# Redesigning a helical minibinder against a Nocardia anti-sigma factor antagonist

The target is an anti-sigma factor antagonist from Nocardia, or possibly one domain of it. Proteins of this family bind anti-sigma factors and so help set sigma factors free.

Target sequence: MSVGAAVVVIAAGEVDILTASRLREAVDAAVRCGPRTVVVDLSEVGFFDSSGLNVLLRTARDSVELRVIGSHPVRRLIEITGLSDTIRLIDHLDEATGP

The starting design is a 76-residue helical minibinder.

Starting design: MNIIEKYAKEQLEILLEIAKEVKKKNPDRWPEAILLLFFEGFQRMFRKAREEDREEYKKVFKKLVEELEEELEKIR

Predicted structure:
């Protein structure tokens, strides 16, 4: 899904060691489209652990700008690990582009 | 290696991969954050496990928490 200069990846349900590969594959596909920004919309994700966090960290090292719409478990994990400067949390998709 | 041990080792490897960045960004509480993530991963899989597998999950977890603590000390 593309929104202006951004590609949006949407996930829902649970991201754990058993399912994180599906998120990784979707994000990798988005990055291959060549956008300036990749937005990962995790607002409907009810469980999120280190396997999902690893996908986000690997993406943040790419040449794209990563932005994440978080649910409570996603935001909590980013906060307790101190990674909010590395993984940019946004509230709404209209923040997908711009400063 | 059985499926229980495979999952637990994969979680350990993921945590060690991210630990250097977590230490950099959360220098005061990073070991606790990593241990909390490991415990939450265990708890998730323990709740999903069949009843007959739960004692094996506990044994694998105890073994790997010791390994995790040793590896985190190397990162200090």
């Amino acid at each position: 899904m593309s929104v202006g200069a951004a590609v949006v990846v949407i996930a829902a349900g649970e991201v754990d060691i058993l399912t994180a590969s599906r998120l990784r594959e979707a994000v990798d596909a988005a990055v291959r489209c060549g956008p300036r920004t990749v937005v990962v919309d995790l607002s409907e994700v009810g469980f999120f652990d280190s396997s999902g966090l690893n996908v986000l960290l690997r993406t943040a090292r790419d040449s794209v700008e990563l932005r994440v719409i978080g649910s409570h478990p996603v935001r909590r994990l980013i906060e307790i690990t101190g990674l909010s400067d590395t993984i940019r949390l946004i509230d709404h998709l209209d923040e997908a582009t711009g400063p | 290696m059985n499926i229980i041990e495979k999952y637990a080792k994969e979680q350990l490897e993921i945590l060690l991969e991210i630990a250097k960045e977590v230490k950099k960004k959360n220098p005061d509480r990073w070991p606790e954050a990593i241990l909390l993530l490991f415990f939450e991963g265990f708890q998730r899989m323990f709740r999903k496990a069949r009843e007959e597998d739960r004692e094996e999950y506990k044994k694998v977890f105890k073994k790997l928490v010791e390994e995790l603590e040793e590896e985190l000390e190397k990162i200090r």

Two binder helices do the work. Helix 1 runs along the target's S50–L57 helix: I14 packs against S50, S51 and N54, and I18 against N54 and L57. Y7 and E10 touch I17 in a nearby target loop, while V22, K25 and N26 reach the target's T81–L83 stretch. On helix 2, L37 sits against S50 and L77, E40 pairs with the target's R76, and R44, M45 and K48 face the loop that holds E14, D16, I17 and L18.

Everything here is computed, not measured: a structure prediction model supplied the poses, and its interface score was used to infer what each sequence change did. Each variant is compared with the working design, meaning the best one so far.

## R44H

The first variant replaced helix 2's arginine with histidine, and it was superior by the score, so H44 entered the working design. R44 had formed salt bridges with the target's E14 and D16 and packed on both, as well as on F47. H44 kept a hydrogen bond to D16 and contact with D16 and F47, while the binder's K48 picked up a salt bridge with E14. The contacts don't explain the gain, since arginine seemed well matched to two acids. What they do show is that a smaller polar ring could also serve here.

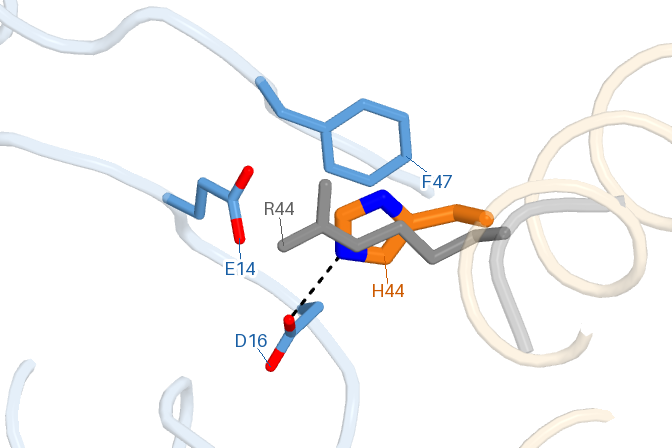
Close-up of R44H, with the old side chain in gray, the new one in orange and the target's E14, D16 and F47 in blue. Only one of the repeated predictions is pictured each time, with dashes for its possible hydrogen bonds; the description keeps to bonds found in a majority of the models.

## E17W/H44M

This variant put tryptophan on helix 1 and methionine on helix 2, and it was far inferior by the score; E17 and H44 stayed. E17 had paired with the target's R61. W17 instead lay across N54, L57, R58 and R61, a broader contact without the opposite charge. M44 kept F47 but lost D16 altogether, plausibly because methionine has nothing polar to offer an acid. The two mutations came together, so the drop can't be assigned to either.

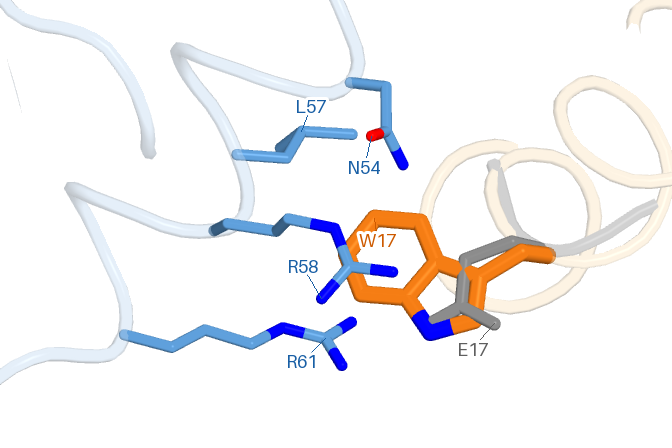
Close-up of E17W, with the target's N54, L57, R58 and R61.

## N26K

Lysine replaced asparagine in the loop after helix 1, and the score was essentially level, so the working design kept N26. The asparagine side chain had hydrogen-bonded to the backbone of the target's I80 and packed on T81. K26 gave up that bond but spread over I80, T81 and G82. One reading is that the wider contact made up for the lost hydrogen bond.

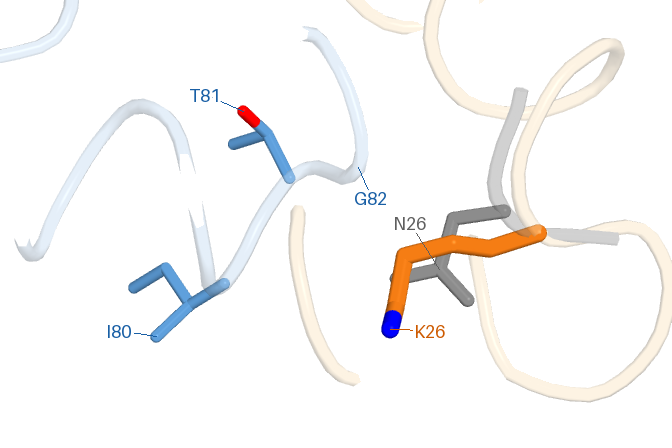
Close-up of N26K, with the target's I80, T81 and G82.

## E21D

Shortening this helix 1 acid by one carbon left the score about where it was, and E21 was retained. E21 had hydrogen-bonded to the target's T86, whereas D21 formed a salt bridge with R61. One polar contact was traded for another, which probably accounts for the even result.

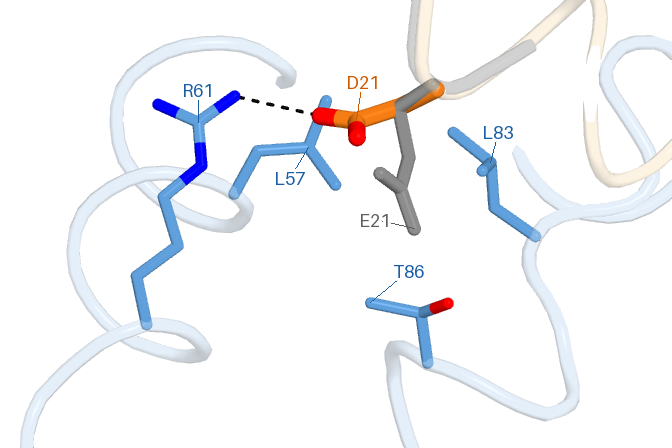
Close-up of E21D, with the target's L57, R61, L83 and T86.

## V22Y/M45A

Here a helix 1 valine became tyrosine and a helix 2 methionine became alanine. The pair was far inferior by the score and was dropped. V22 had packed on the target's T81 and L83, but Y22 made only slight contact with I80 and T81. M45 had covered I17 and L18, and A45 left just a trace of contact with I17. Alanine is probably too small to cover that patch, but with both sites weakened at once, their shares of the loss are unknown.

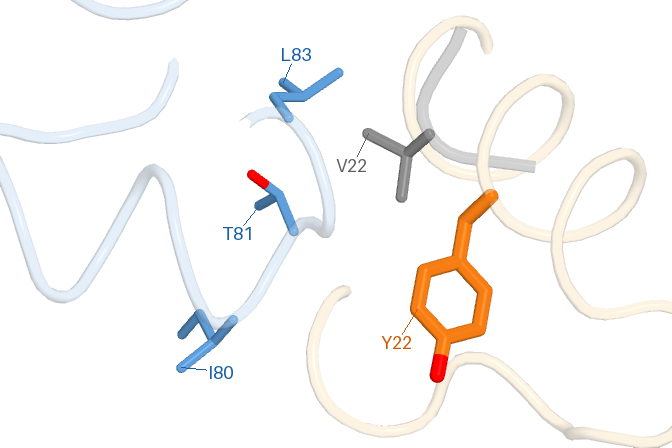
Close-up of V22Y, with the target's I80, T81 and L83.

## V22M/N26V

With methionine at 22 and valine at 26, the variant was inferior by the score, and neither mutation was kept. M22 still packed on the target's T81 but no longer on L83. V26 lost the hydrogen bond to the I80 backbone and only grazed T81 and G82. Valine can't replace a side chain hydrogen bond, and here it gained little packing in return. Contacts from L15, I18 and E21 also thinned, and the separate effects of the two mutations remain unresolved.

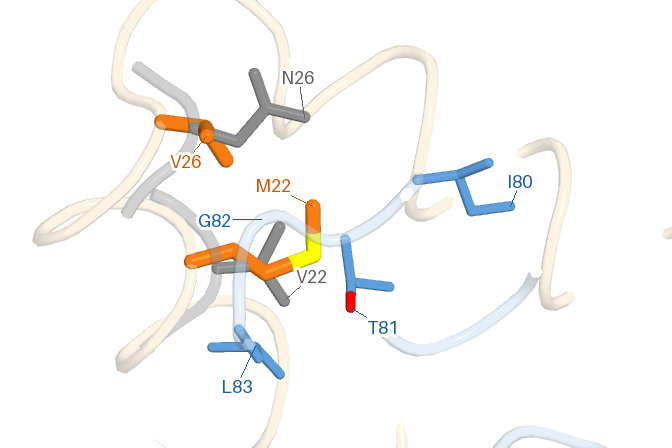
Close-up of N26V and V22M, with the target's I80, T81, G82 and L83.

## H44N

Asparagine in place of H44 scored about the same, so histidine remained. H44 had hydrogen-bonded to the target's D16 and packed on D16 and F47. N44 held on to the hydrogen bond and the F47 contact, losing only the packing on D16. That suggests a modest polar side chain is enough at this spot, and that the aromatic ring is not essential.

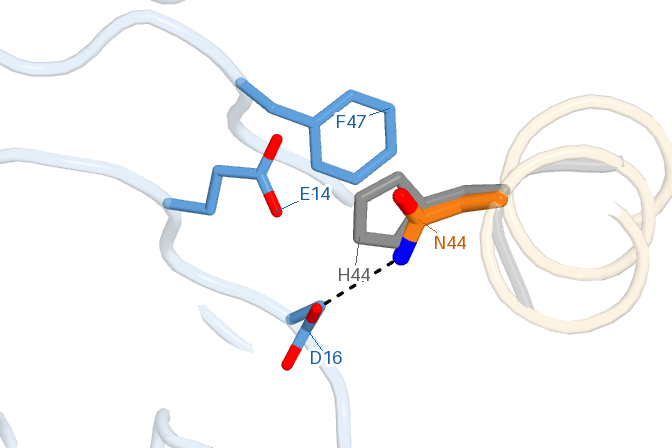
Close-up of H44N, with the target's E14, D16 and F47.

## L15F

Swapping this helix 1 leucine for phenylalanine, on its own, made the variant far inferior by the score. L15 stayed. Both side chains packed on the target's S50, so the direct contact looks unchanged. Elsewhere, E21 lost its hydrogen bond to T86 and N26 its packing on T81. The larger ring may have disturbed how the helix sits, but the contacts alone don't account for so large a drop.

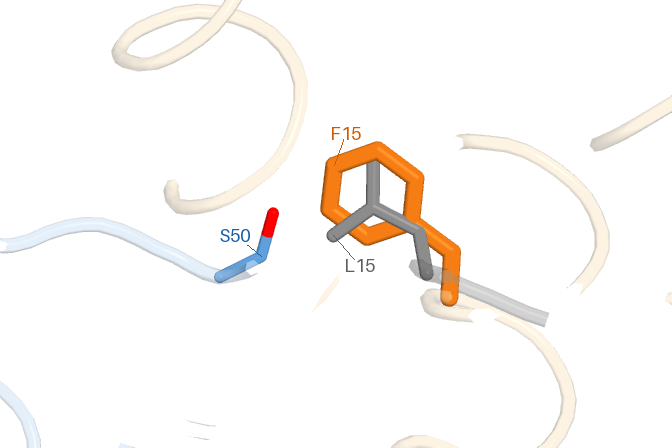
Close-up of L15F, with the target's S50.

## N26L/M45Q

This variant combined leucine in the loop with glutamine on helix 2. It was superior by the score, and both mutations joined the working design. N26 had bonded to the backbone of the target's I80 and packed on T81; L26 dropped the bond and packed on T81 and G82. M45 had rested on I17 and L18, while Q45 hydrogen-bonded to D16. H44 also gained a hydrogen bond to E14. A polar side chain plausibly suits a site beside an acid, though the gain belongs to the pair and can't be divided.

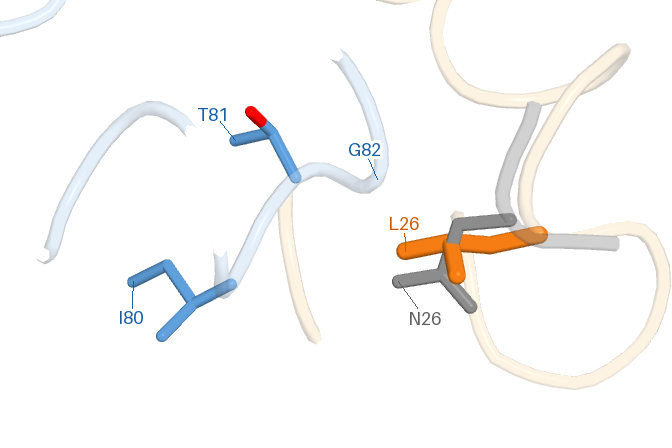
Close-up of N26L, with the target's I80, T81 and G82.

## R76N

The binder's last residue, not to be confused with the target's R76, was changed from arginine to asparagine. The score hardly moved, and the arginine was kept. Neither side chain made a steady contact with the target, so a neutral result is what one would expect.

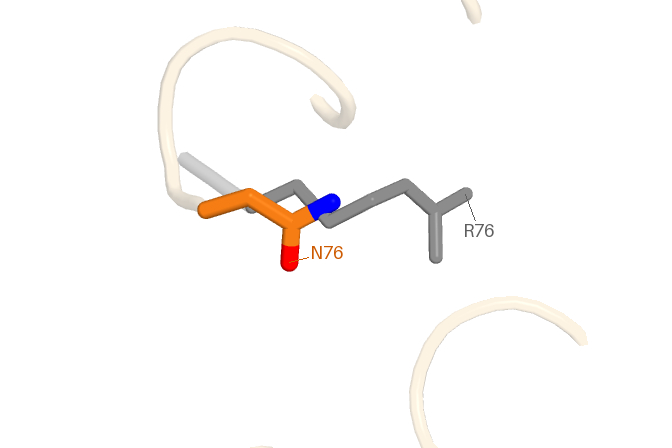
Close-up of R76N, where no target residue is close enough to be drawn.

## E21R/L37N

Arginine on helix 1 and asparagine on helix 2 together gave a variant far inferior by the score, and the working design was unchanged. R21 still packed on the target's L57 but now sat near R61, a residue of like charge. L37 had packed on L77 and T81; N37 turned to S50 instead, packing on it and hydrogen-bonding to both its side chain and its backbone. Charge repulsion and the loss of greasy contact are both plausible causes, and this variant can't separate them.

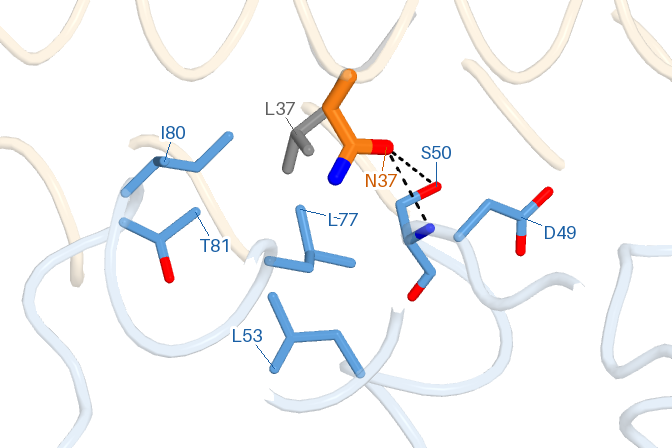
Close-up of L37N, with the target's D49, S50, L53, L77, I80 and T81.

## L37T

Threonine at the same helix 2 position, this time alone, was inferior by the score, so L37 stayed. T37 kept its packing on the target's L77 but lost T81. Threonine is smaller and more polar than leucine, and probably covers this largely nonpolar patch less well.

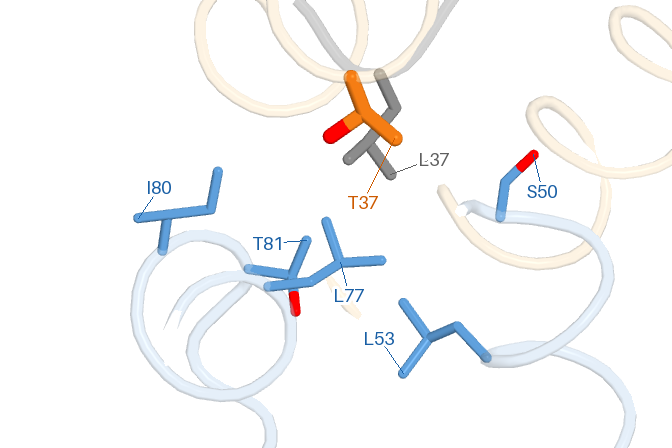
Close-up of L37T, with the target's S50, L53, L77, I80 and T81.

## Y7H/G41A

Histidine replaced tyrosine near the start of helix 1, and alanine replaced glycine on helix 2. The variant was superior by the score, and both mutations were carried forward. H7 packed on the target's I17 and L18 just as Y7 had. G41 had scarcely met D49, whereas A41 packed on it. The added methyl group may have helped, but the pair was tested together, so Y7H could also have contributed.

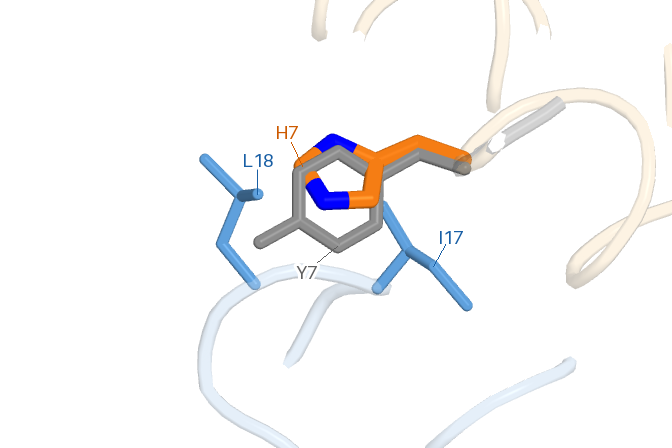
Close-up of Y7H, with the target's I17 and L18.

## A41L

Taking position 41 further, from alanine to leucine, produced a variant far inferior by the score; A41 was retained. A41 had packed on the target's D49, yet the larger L41 made only faint contact with D49 and S50. Nearby, E10 lost I17, and H44 lost its packing on E14 and D16. The likeliest reading is that leucine is too bulky for this part of the interface.

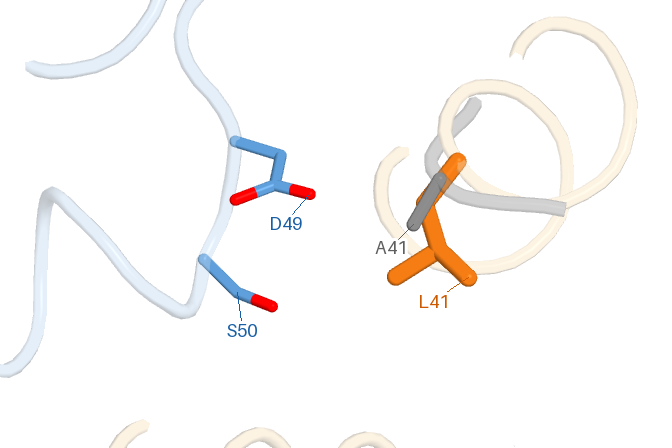
Close-up of A41L, with the target's D49 and S50.

## L15V/K48M

Valine on helix 1 and methionine on helix 2 left the score roughly unchanged, and the working design kept L15 and K48. V15 only brushed the target's S50, where L15 had packed. K48 had formed salt bridges with E14 and D16, and M48 touched nothing steadily. Losing two salt bridges without a visible penalty is surprising. New contacts from V22, L37 and Q45 may have compensated.

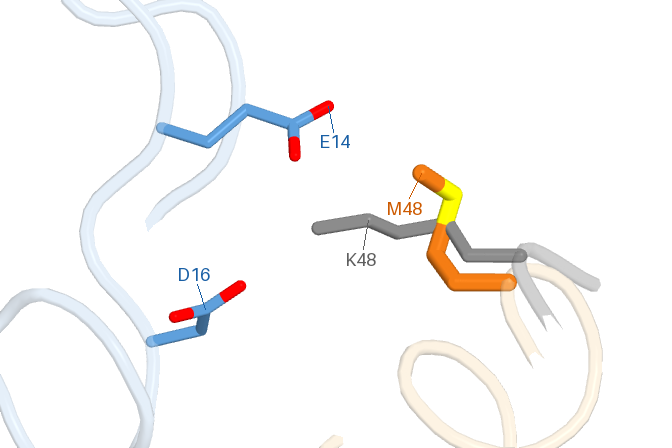
Close-up of K48M, with the target's E14 and D16.

## Q11L

Leucine for glutamine on helix 1 came out about equal by the score, so Q11 stayed. Q11 had packed on the target's I17 and hydrogen-bonded to S50, while L11 barely reached either. Contacts gained by V22, L37 and Q45 may have offset the loss, which would make Q11's own contribution modest.

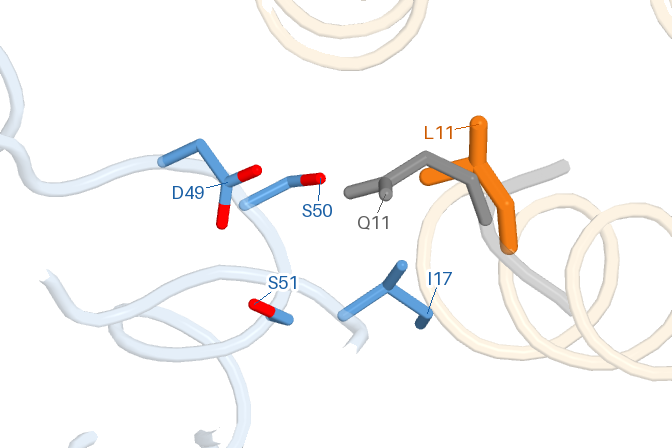
Close-up of Q11L, with the target's I17, D49, S50 and S51.

## H44V

Valine at position 44, with nothing else changed, was far inferior by the score. H44 was kept. It had hydrogen-bonded to the target's E14 and packed on E14, D16 and F47; V44 retained F47 alone, and Q45 lost its hydrogen bond to D16. Valine cannot hydrogen-bond through its side chain, which probably makes it a poor neighbor for two acids.

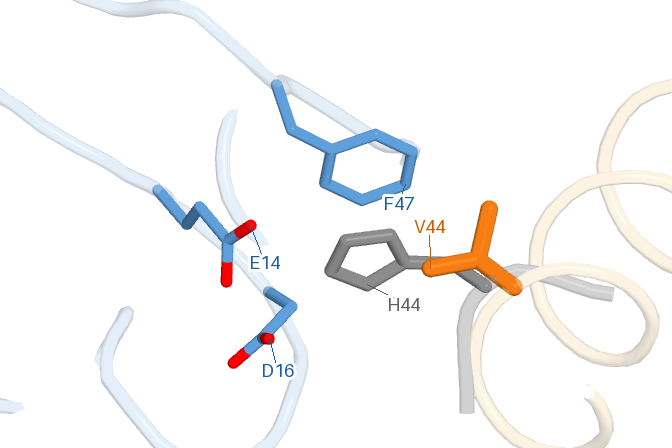
Close-up of H44V, with the target's E14, D16 and F47.

## E21I/K25E

Isoleucine at 21 and glutamate at 25, both on helix 1, brought no real change in the score, and neither was adopted. E21 had made only slight contact with the target's L57 and L83, while I21 packed on L57. Position 25 packed on G82 either way, even with its charge reversed. This edge of the interface seems tolerant, though opposing effects within the pair could be hidden.

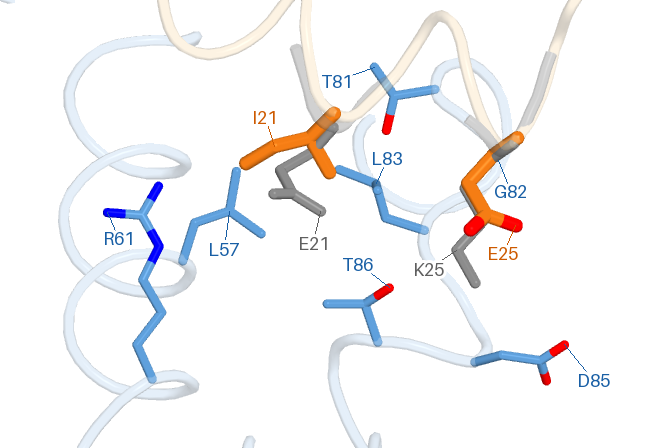
Close-up of K25E and E21I, with the target's L57, R61, T81, G82, L83, D85 and T86.

## E70K

Reversing the charge at position 70, on helix 3, made no appreciable difference to the score, and E70 remained. Neither side chain touched the target steadily, which fits the flat result.

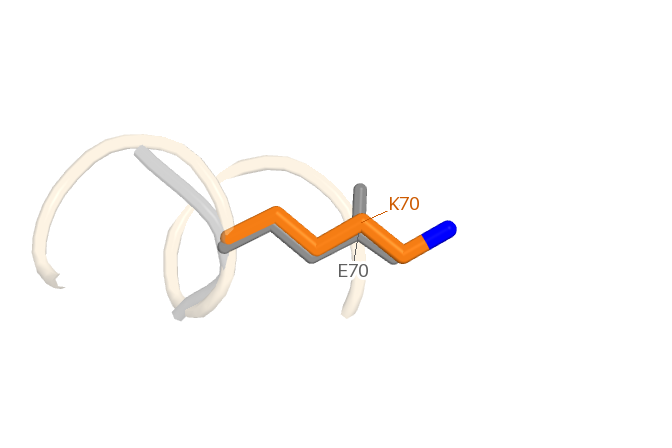
Close-up of E70K, where no target residue is close enough to be drawn.

## The design that came out best

The best design overall is the Y7H/G41A variant, which carries five mutations relative to the start: Y7H, N26L, G41A, R44H and M45Q. It is far superior to the starting design by the score, and its predicted interface is confident.

Final design: MNIIEKHAKEQLEILLEIAKEVKKKLPDRWPEAILLLFFEAFQHQFRKAREEDREEYKKVFKKLVEELEEELEKIR

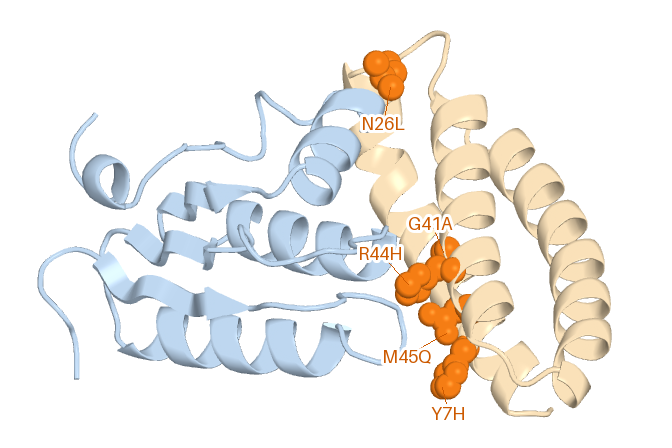
The whole final complex, with the target in pale blue, the binder in pale orange and the side chains that differ from the start as orange spheres.

## What this target wants from a binder

The predictions favor a two-helix grip. On helix 1, I14 and I18 line the target's S50–L57 helix in the final model, though neither was tested. L15 beside them is best not enlarged: phenylalanine alone was far inferior, whereas valine, tested with K48M, was tolerated. V22 is worth keeping as a working default, since both pairs that replaced it lost ground, but neither pair isolates its role.

On helix 2, the clearest nonpolar requirement is L37, which packs on L77 and T81. Threonine alone cost some score, and asparagine was part of a much worse pair. Position 41 favors something small: alanine was part of a gain, and leucine alone was a large step back.

Near E14 and D16, the predictions favor polar side chains that can hydrogen-bond. At position 44, histidine beat arginine, asparagine matched histidine, and valine was far inferior. Methionine there also belonged to a failing pair. Glutamine at 45 fits the same pattern, with the caution that it arrived together with N26L. K48's salt bridges look right on paper, yet their loss in a pair went unpunished.

Around T81 and G82, the loop residue at 26 can be leucine or lysine, both of which reach that surface, while valine reached it poorly in a losing pair. Position 21 tolerated aspartate, and also isoleucine in a pair, but arginine close to the target's R61 is best avoided on charge grounds, even though its own cost was never isolated. Changes at 70 and 76, away from the interface, offered nothing to gain.